# Editing an antibody Fv against an Amycolatopsis DUF3039 protein

The site on this DUF3039 domain-containing protein from Amycolatopsis posed a mixed chemical problem. Its strands and loops placed nonpolar side chains beside small hydroxyl groups and charges of both signs, so a binder had to cover greasy surface while compensating polar groups for the water they lost.

Target sequence: MVVLASTYDPPEWRTADGELHLVVERQIWGDEIAVRTVEPCDRMIRVSGADMRRPDAPPCHFCARAAREHYPTVAIASSSGSDRG

Starting Fv: VH: DVQLQESGPSLVKPSQTLSLTCSVTGDSITSDFWSWIRKFPGNRLEYMGYVDTGGRPYYNPSLKSRISITRDTSKNQYYLDLNSVTTEDTATYYCANYTLSYWGQGTLVTVSA VL: DIVLTQSPATLSVTPGNSVSLSCRASQSVDEMLHWYQQKSHESPRLLIKFADELVSGIPSRFSGSGSGTDFTLSINSVETEDFGMYFCQQFYKRNKTFGGGTKLEIK

The predicted pose of the binder on its target:
């Protein structure tokens, strides 16, 4: 079984547990994937096949806040829709 | 297969720095995070920290002021330095990958005057 | 820190009987919990990953269950080679923690 961990710097958005999370690390356990979210969300979450098929899941509130406060280059744009910068 | 081996002194005096090396074979240390763990007399395990794929460390908050974890990618080795040791730092020290699925054999370090 | 409390501290069993070991977390760790075996003079060996997934090469008499805060390692028909220490470990937070261990010994 291949077991590896890697980092995301800057953090990247990934769907896990039905929500879009800003992730800082990924673990691979053979064909299984788990990710760790940024502070203050700071949890390990297993990524399901359903998650991989939902790149547009609603964002986790804590991760969205962290992105706005600490990672502005990856922050999710507001829902204004027509205001693309 | 990934293999890890600890090396370093078995006896360190109080107030000195405990320095250990982990040699990794079977994989590049840039492909994973790498951990240090210790087991005290009485079978208590403590996670000490890791170095990530980019060489950045994470430390257990209880050790943060005394610990350094570094690596040398050309030697495929990573290191533990624990400063200002006391007899309470006597333990078996293990290196392991981040997910703690591959462990070294462990090395007993005794801190004694 | 997330505290993992293992019970009992020592479990005496006659080979052939079955046992269950408990691990309770001070807060939810979802399924981010592993079980390890450590025999005398050996390194820890991963038995169960993600609370209930048997690791390749580990005998099928070992199984795990639980999620959140309440976890169980079960050994069906204990063999003499199974005696030693058993630890749970959470990796839900970056600051990984271990339980205090359960010693499995011959009755």
């Amino acid at each position: 079984m291949v077991v590896l961990a890697s980092t995301y710097d800057p953090p990247e958005w990934r769907t896990a547990d039905g929500e879009l999370h800003l992730v800082v690390e990924r673990q691979i356990w053979g064909d299984e994937i788990a990710v760790r979210t940024v502070e203050p969300c700071d949890r390990m979450i297993r990524v399901s096949g359903a998650d991989m098929r939902r790149p547009d899941a609603p964002p986790c509130h804590f991760c969205a806040r962290a992105a706005r406060e600490h990672y502005p280059t990856v922050a999710i744009a507001s829902s204004s829709g027509s205001d693309r910068g | 297969d990934v293999q890890l081996q600890e090396s370093g002194p078995s006896l360190v005096k109080p107030s000195q720095t405990l320095s250990l090396t982990c040699s990794v074979t079977g994989d590049s240390i840039t492909s994973d995070f790498w951990s240090w763990i210790r087991k005290f007399p009485g079978n208590r395990l403590e996670y000490m920290g890791y170095v990530d794929t980019g060489g950045r460390p994470y430390y257990n908050p209880s050790l943060k002021s005394r610990i350094s974890i570094t690596r040398d990618t050309s030697k495929n080795q990573y290191y533990l330095d624990l400063n200002s040791v006391t007899t309470e730092d006597t333990a078996t020290y293990y290196c392991a990958n981040y997910t703690l699925s591959y462990w070294g054999q462990g090395t007993l370090v005794t801190v004694s005057a | 820190d997330i505290v993992l409390t293992q019970s009992p501290a020592t479990l005496s069993v006659t080979p052939g009987n079955s046992v269950s070991l408990s691990c309770r977390a001070s807060q939810s760790v979802d399924e981010m919990l592993h079980w390890y075996q450590q025999k005398s003079h050996e390194s820890p060996r991963l038995l169960i990953k993600f609370a209930d997934e048997l690791v390749s090469g580990i005998p099928s008499r070992f199984s795990g269950s639980g999620s959140g805060t309440d976890f169980t390692l079960s050994i069906n028909s204990v063999e003499t080679e199974d005696f030693g220490m058993y630890f749970c470990q959470q990796f839900y937070k970056r600051n990984k923690t271990f339980g205090g261990g359960t010693k499995l010994e011959i009755k």

All structures and binding changes were predicted by computation, and none was checked by measurement. Numbering ran sequentially along each chain; binder residues are marked VH or VL, and unmarked residues belong to the target. Each round edited the best design so far, called the template.

## The VL loops and neighbouring VH contacts

In round 1, the model output for VL Asp30Trp with VL Phe50Ile was greatly impaired binding. VL Asp30 had formed a salt bridge with target Arg43, and VL Phe50 had rested against Trp29, Ala34 and Arg46. The variant could not be placed reliably, so the cost of losing the charge could not be separated from that of losing the ring.

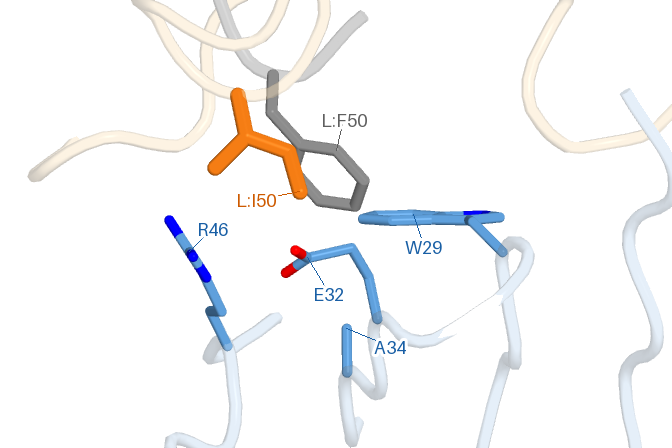
VL Phe50Ile is shown with the old side chain gray, the new one orange, and target Trp29, Glu32, Ala34 and Arg46 blue. In every panel, a dashed line is a polar contact in that particular model; the text goes by what most predictions agree on, which may be fewer bonds.

With VH Phe33Arg in place in round 2, the binder was predicted to underperform the template by a wide margin. This CDR-H1 ring had covered Ala5, Ser6, Thr7 and Glu25. No dependable complex emerged, suggesting that a flexible cation could not replace the flat ring, even near a glutamate.

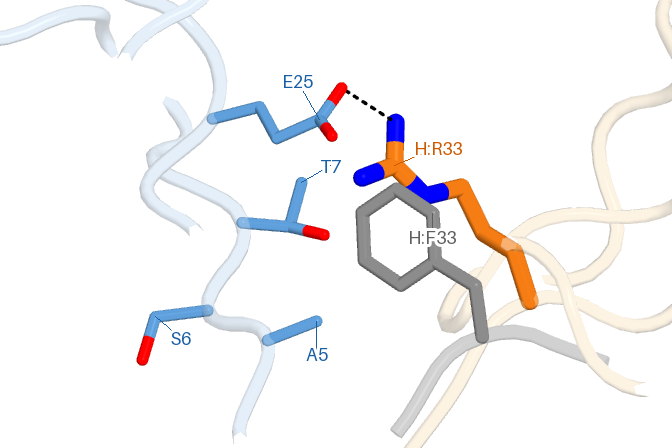
VH Phe33Arg is shown beside target Ala5, Ser6, Thr7 and Glu25.

The round 3 mutant, VL Phe91Val with VL Tyr92Trp, was classified by prediction as strongly affinity-reducing. Both original CDR-L3 residues had hydrogen-bonded to Arg36 through their backbones. VL Phe91 had also contacted Met44, while VL Tyr92 lay against Arg43 and paired with the Met44 backbone. Resizing both may have disturbed the loop, but the new geometry was uncertain.

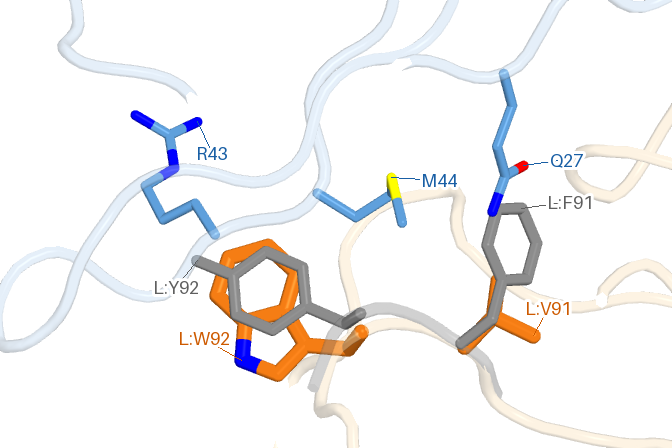
VL Phe91Val and VL Tyr92Trp are shown with target Gln27, Arg43 and Met44.

Computationally, the round 4 binder carrying VH Thr99Gly and VL Glu53Asp bound comparably to the template, which was retained. In CDR-H3, VH Thr99 had fitted against Val3, Gln27 and Trp29, whereas glycine only grazed Val3 and Trp29. In CDR-L2, the shorter acid lost its salt bridge to Arg46 and remained near the like-charged Glu32. The contacts did not explain why these losses were tolerated.

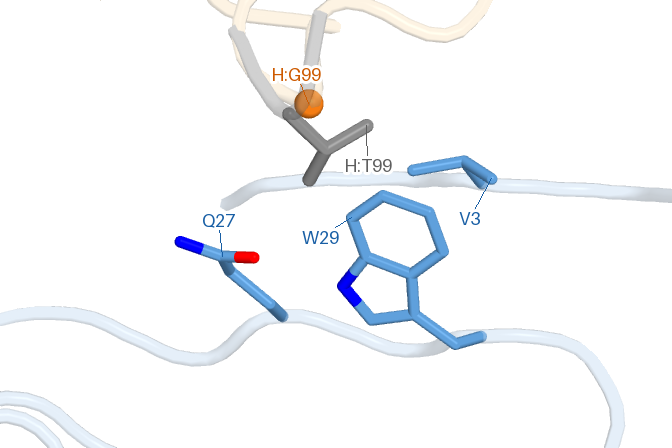
VH Thr99Gly is shown with target Val3, Gln27 and Trp29.

In terms of predicted binding, VL Phe91Lys in round 5 was a large step backward. The phenylalanine had leaned on Met44, and the lysine variant had no trustworthy placement. This isolated edit suggested that a charge was poorly accommodated beside that nonpolar side chain.

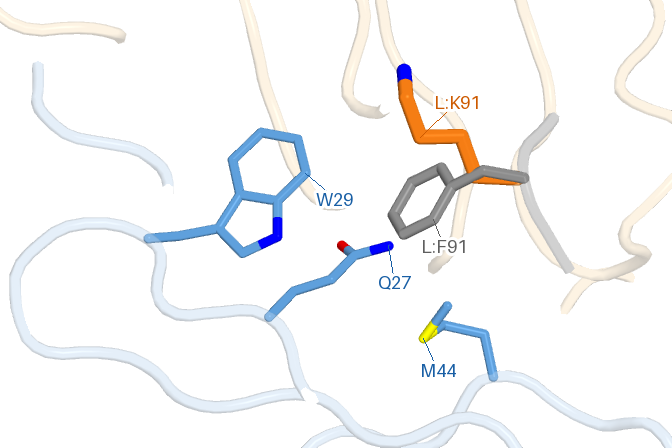
VL Phe91Lys is shown with target Gln27, Trp29 and Met44.

## CDR-H1, CDR-H2 and the target's N-terminal strand

For VH Ser31Ile in round 6, the model indicated essentially unaltered binding. Serine had only brushed Leu4 and Ala5, while isoleucine settled against Leu4. The added nonpolar contact brought no evident benefit, and the edit was not kept.

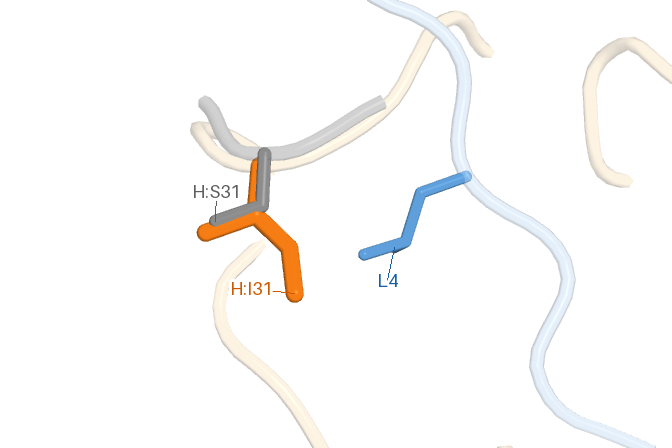
VH Ser31Ile is shown next to target Leu4.

With VH Thr53Val in round 7, the modelled binder appeared to underperform the template. This CDR-H2 threonine had skimmed Ala5, Ser6 and Thr7. Valine pressed against Thr7, but VH Asp32 lost its Leu4 contact and its hydrogen bond to the Ala5 backbone, and VH Tyr98 lost contact with Ala5. A purely nonpolar group probably suited this polar stretch poorly.

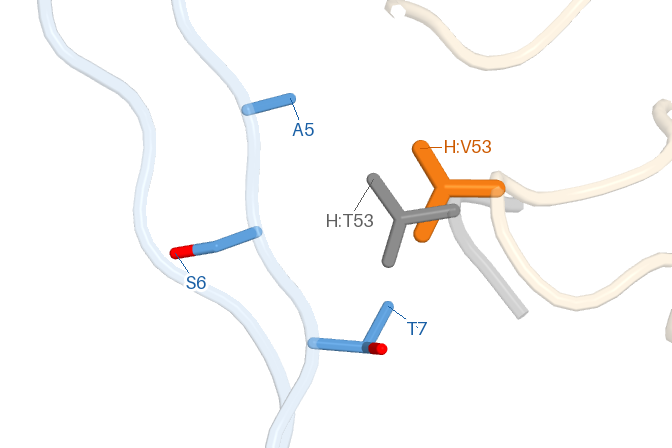
VH Thr53Val is shown with target Ala5, Ser6 and Thr7.

The round 8 mutant, VH Asp52His with VH Thr53Ser, was predicted to be affinity-reducing. Histidine met Thr7 more closely than aspartate had, while serine kept only a faint contact with it. VH Asp32 lost its bond to Ala5, and VH Phe33 withdrew from Ala5 and Glu25, suggesting that the pair had unsettled neighbouring CDR-H1.

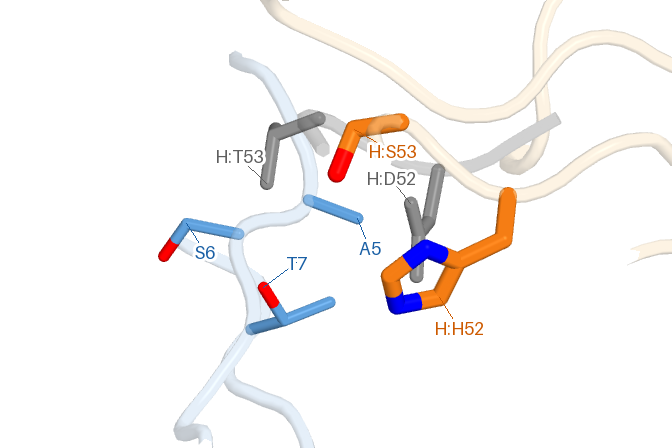
VH Asp52His and VH Thr53Ser are shown with target Ala5, Ser6 and Thr7.

Computationally, the round 9 binder carrying VH Asp32Trp and VL Phe91Glu bound very unfavorably compared with the template. One edit replaced the hydrogen-bond partner of the Ala5 backbone, and the other put a charge where a ring had met Met44. No reliable structure resulted. The outcome was consistent with round 5, although either edit could have caused it.

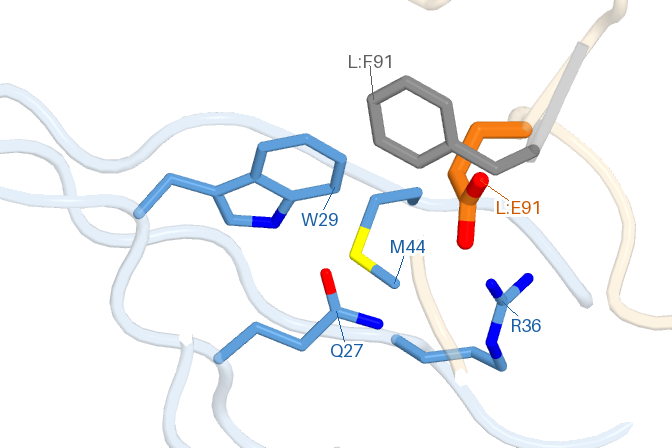
VL Phe91Glu is shown with target Gln27, Trp29, Arg36 and Met44.

Round 10 combined VH Asp32Tyr, VH Tyr50His and VL Lys49Asn, a step backward in predicted binding. VH Tyr32 kept the Leu4 contact but lacked the bond to Ala5. In the framework, VL Asn49 still met Trp29 but gave up lysine's Met1 contact and Glu32 salt bridge. Neither residue at VH 50 steadily engaged the target. Contacts from VH Tyr98 to Ala5, VH Thr99 to Gln27 and VL Leu46 to Trp29 also disappeared, leaving no single identifiable cause.

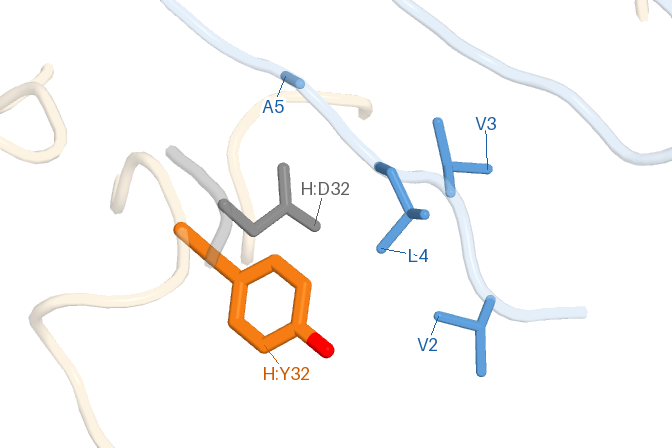
VH Asp32Tyr is shown with target Val2, Val3, Leu4 and Ala5.

The model output for VH Arg56Tyr in round 11 was impaired binding. The CDR-H2 arginine had lain against Asp9 in a salt bridge, whereas tyrosine found no lasting contact. Loss of that charge pair was the likely cause.

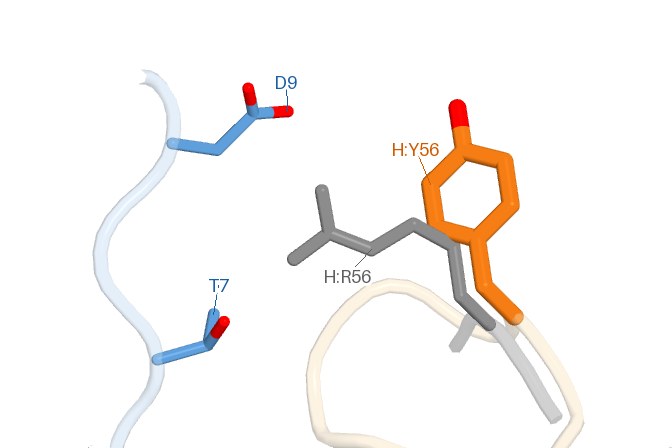
VH Arg56Tyr is shown with target Thr7 and Asp9.

With VH Asp52Asn, VH Thr53Leu and VH Asn97Ser in round 12, the binder was expected to underperform the template. Leucine rested on Ser6, but the light contacts of VH 52 with Thr7 and VH 97 with Val3 faded. VH Asp32 released Leu4 and Ala5, and VH Phe33 left Ser6. As in round 7, a nonpolar residue at VH 53 coincided with lost CDR-H1 contacts.

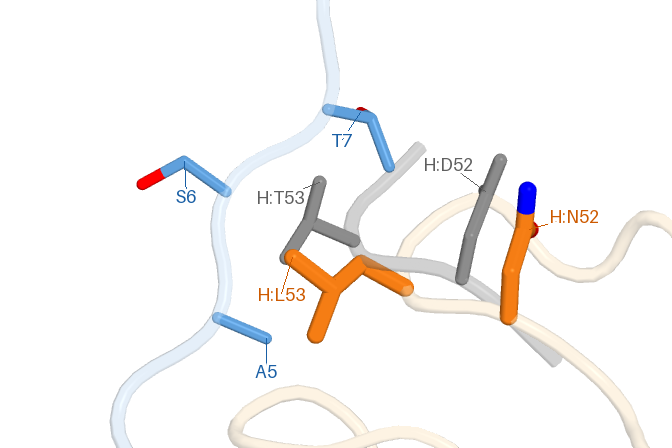
VH Asp52Asn and VH Thr53Leu are shown with target Ala5, Ser6 and Thr7.

## CDR-H3 and the loops on either side

The round 13 mutant, VH Tyr98Leu with VL Glu31Asp, was classified by prediction as affinity-enhancing and became the template. Tyrosine had contacted Ala5 and hydrogen-bonded to Glu25; leucine instead lay against Glu25 and Gln27. In CDR-L1, aspartate formed a salt bridge with Arg46, which the longer glutamate had scarcely engaged. Elsewhere, VL Val55 gained contact with Met1, VL Lys96 approached the like-charged Arg36, and VH Asp32 released Leu4 and Ala5. The new salt bridge and packing plausibly outweighed these costs, but neither edit was tested alone.

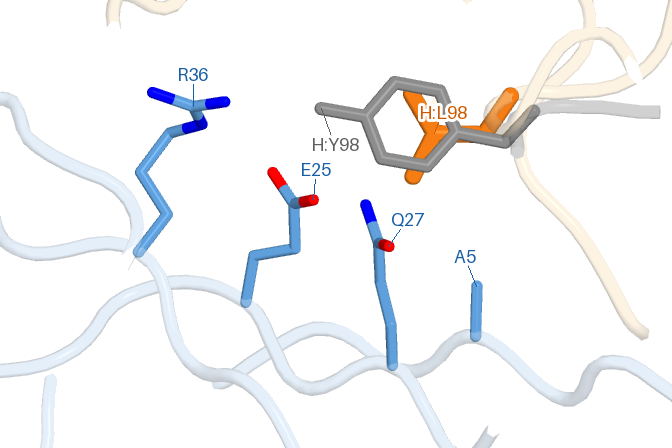
VH Tyr98Leu is shown with target Ala5, Glu25, Gln27 and Arg36.

Computationally, the round 14 binder carrying VH Thr53Asp bound favorably compared with the template and replaced it. Threonine had only grazed Ala5 and Thr7, whereas aspartate sat against Ser6 and Thr7 and hydrogen-bonded to both the backbone and side chain of Thr7. VH Asp52 also bonded to Thr7, and VH Asp32 regained Leu4 and Ala5, although VL Val55 left Met1. The carboxylate apparently offered acceptors that valine and leucine lacked and that serine and threonine did not position as well.

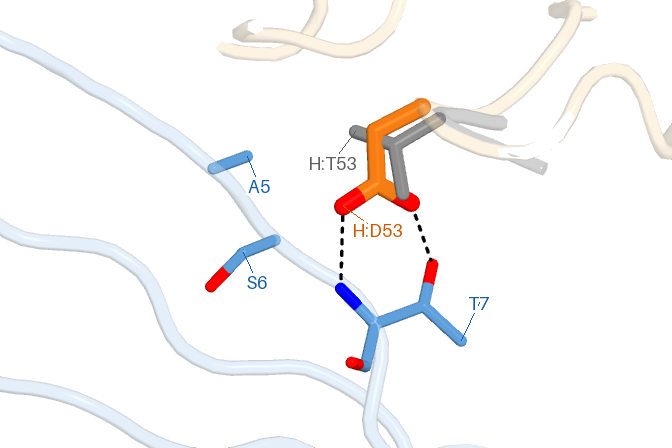
VH Thr53Asp is shown with target Ala5, Ser6 and Thr7.

In terms of predicted binding, VH Asp27Trp with VH Thr99Phe in round 15 was a major step backward. Tryptophan tightened a marginal CDR-H1 contact with Leu4, and phenylalanine added Leu4 and Ala5 to threonine's partners. However, VH Asp32 lost its packing against Leu4, as did VH Phe33 and VH Asp53 against Thr7. The added bulk may have displaced better-fitting neighbours.

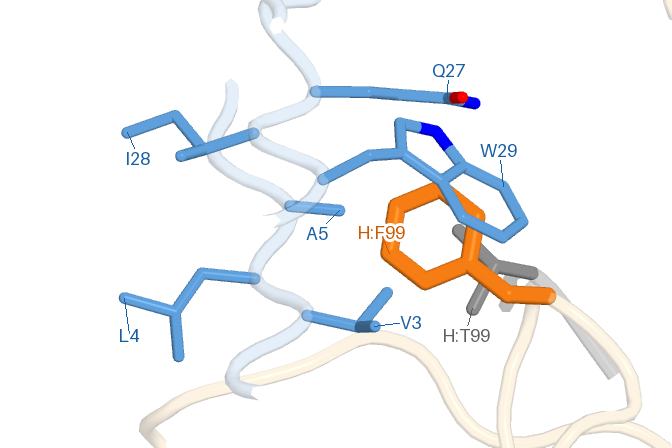
VH Thr99Phe is shown with target Val3, Leu4, Ala5, Gln27, Ile28 and Trp29.

For VL Met32Ile, VL Phe91Pro and VL Lys93Arg in round 16, the model indicated improved binding, and all were kept. Isoleucine retained Met44 and Arg46 but not Ile45. Proline preserved the Met44 contact and the backbone bond to Arg36, and arginine, like lysine, bonded to the Cys41 and Asp42 backbones. VL Tyr92 gained a hydrogen bond to Arg43, while VL Leu46 left Trp29. Proline may have stiffened CDR-L3 in a way that valine, lysine and glutamate could not, but its contribution was not isolated.

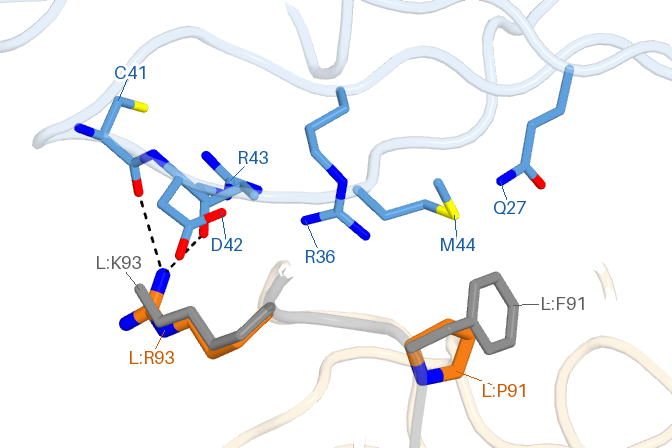
VL Phe91Pro and VL Lys93Arg are shown with target Gln27, Arg36, Cys41, Asp42, Arg43 and Met44.

## The whole interface

The round 16 design was the best overall, with predicted binding far better than that of the starting Fv. It carried VH Thr53Asp and Tyr98Leu, and VL Glu31Asp, Met32Ile, Phe91Pro and Lys93Arg.

Final Fv: VH: DVQLQESGPSLVKPSQTLSLTCSVTGDSITSDFWSWIRKFPGNRLEYMGYVDDGGRPYYNPSLKSRISITRDTSKNQYYLDLNSVTTEDTATYYCANLTLSYWGQGTLVTVSA VL: DIVLTQSPATLSVTPGNSVSLSCRASQSVDDILHWYQQKSHESPRLLIKFADELVSGIPSRFSGSGSGTDFTLSINSVETEDFGMYFCQQPYRRNKTFGGGTKLEIK

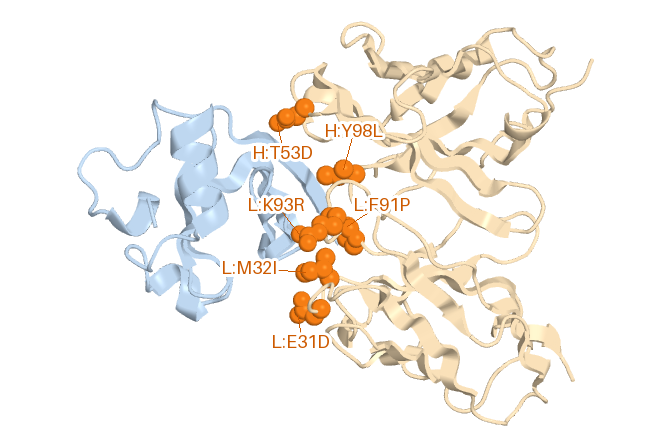
The final complex is shown with the target pale blue, the binder pale orange, and side chains that differ from the start as orange spheres.

Along the target's N-terminal strand and adjoining loop, the predictions favored an aromatic ring at VH 33, aspartates at VH 32 and VH 53 to bond with Ala5 and Thr7, and arginine at VH 56 opposite Asp9. Around Trp29, the favored design retained VL Lys49, VL Phe50 and a small residue at VH 99, with leucine next door at VH 98. Toward Arg43 and Arg46, it presented acids at VL 30 and VL 31, while nonpolar residues at VL 32 and VL 91 covered Met44 and the CDR-L3 backbone bonded to Arg36 and Met44.

Single edits supported the preferences at VH 33, VH 53, VH 56 and VL 91; the others, including proline itself, rested on combined edits. The predictions argued against charge at VL 91, nonpolar residues at VH 53 and, less certainly, large aromatics at VH 32 or VH 99. Overall, they favored well-placed hydrogen bonds and charge pairs over added bulk.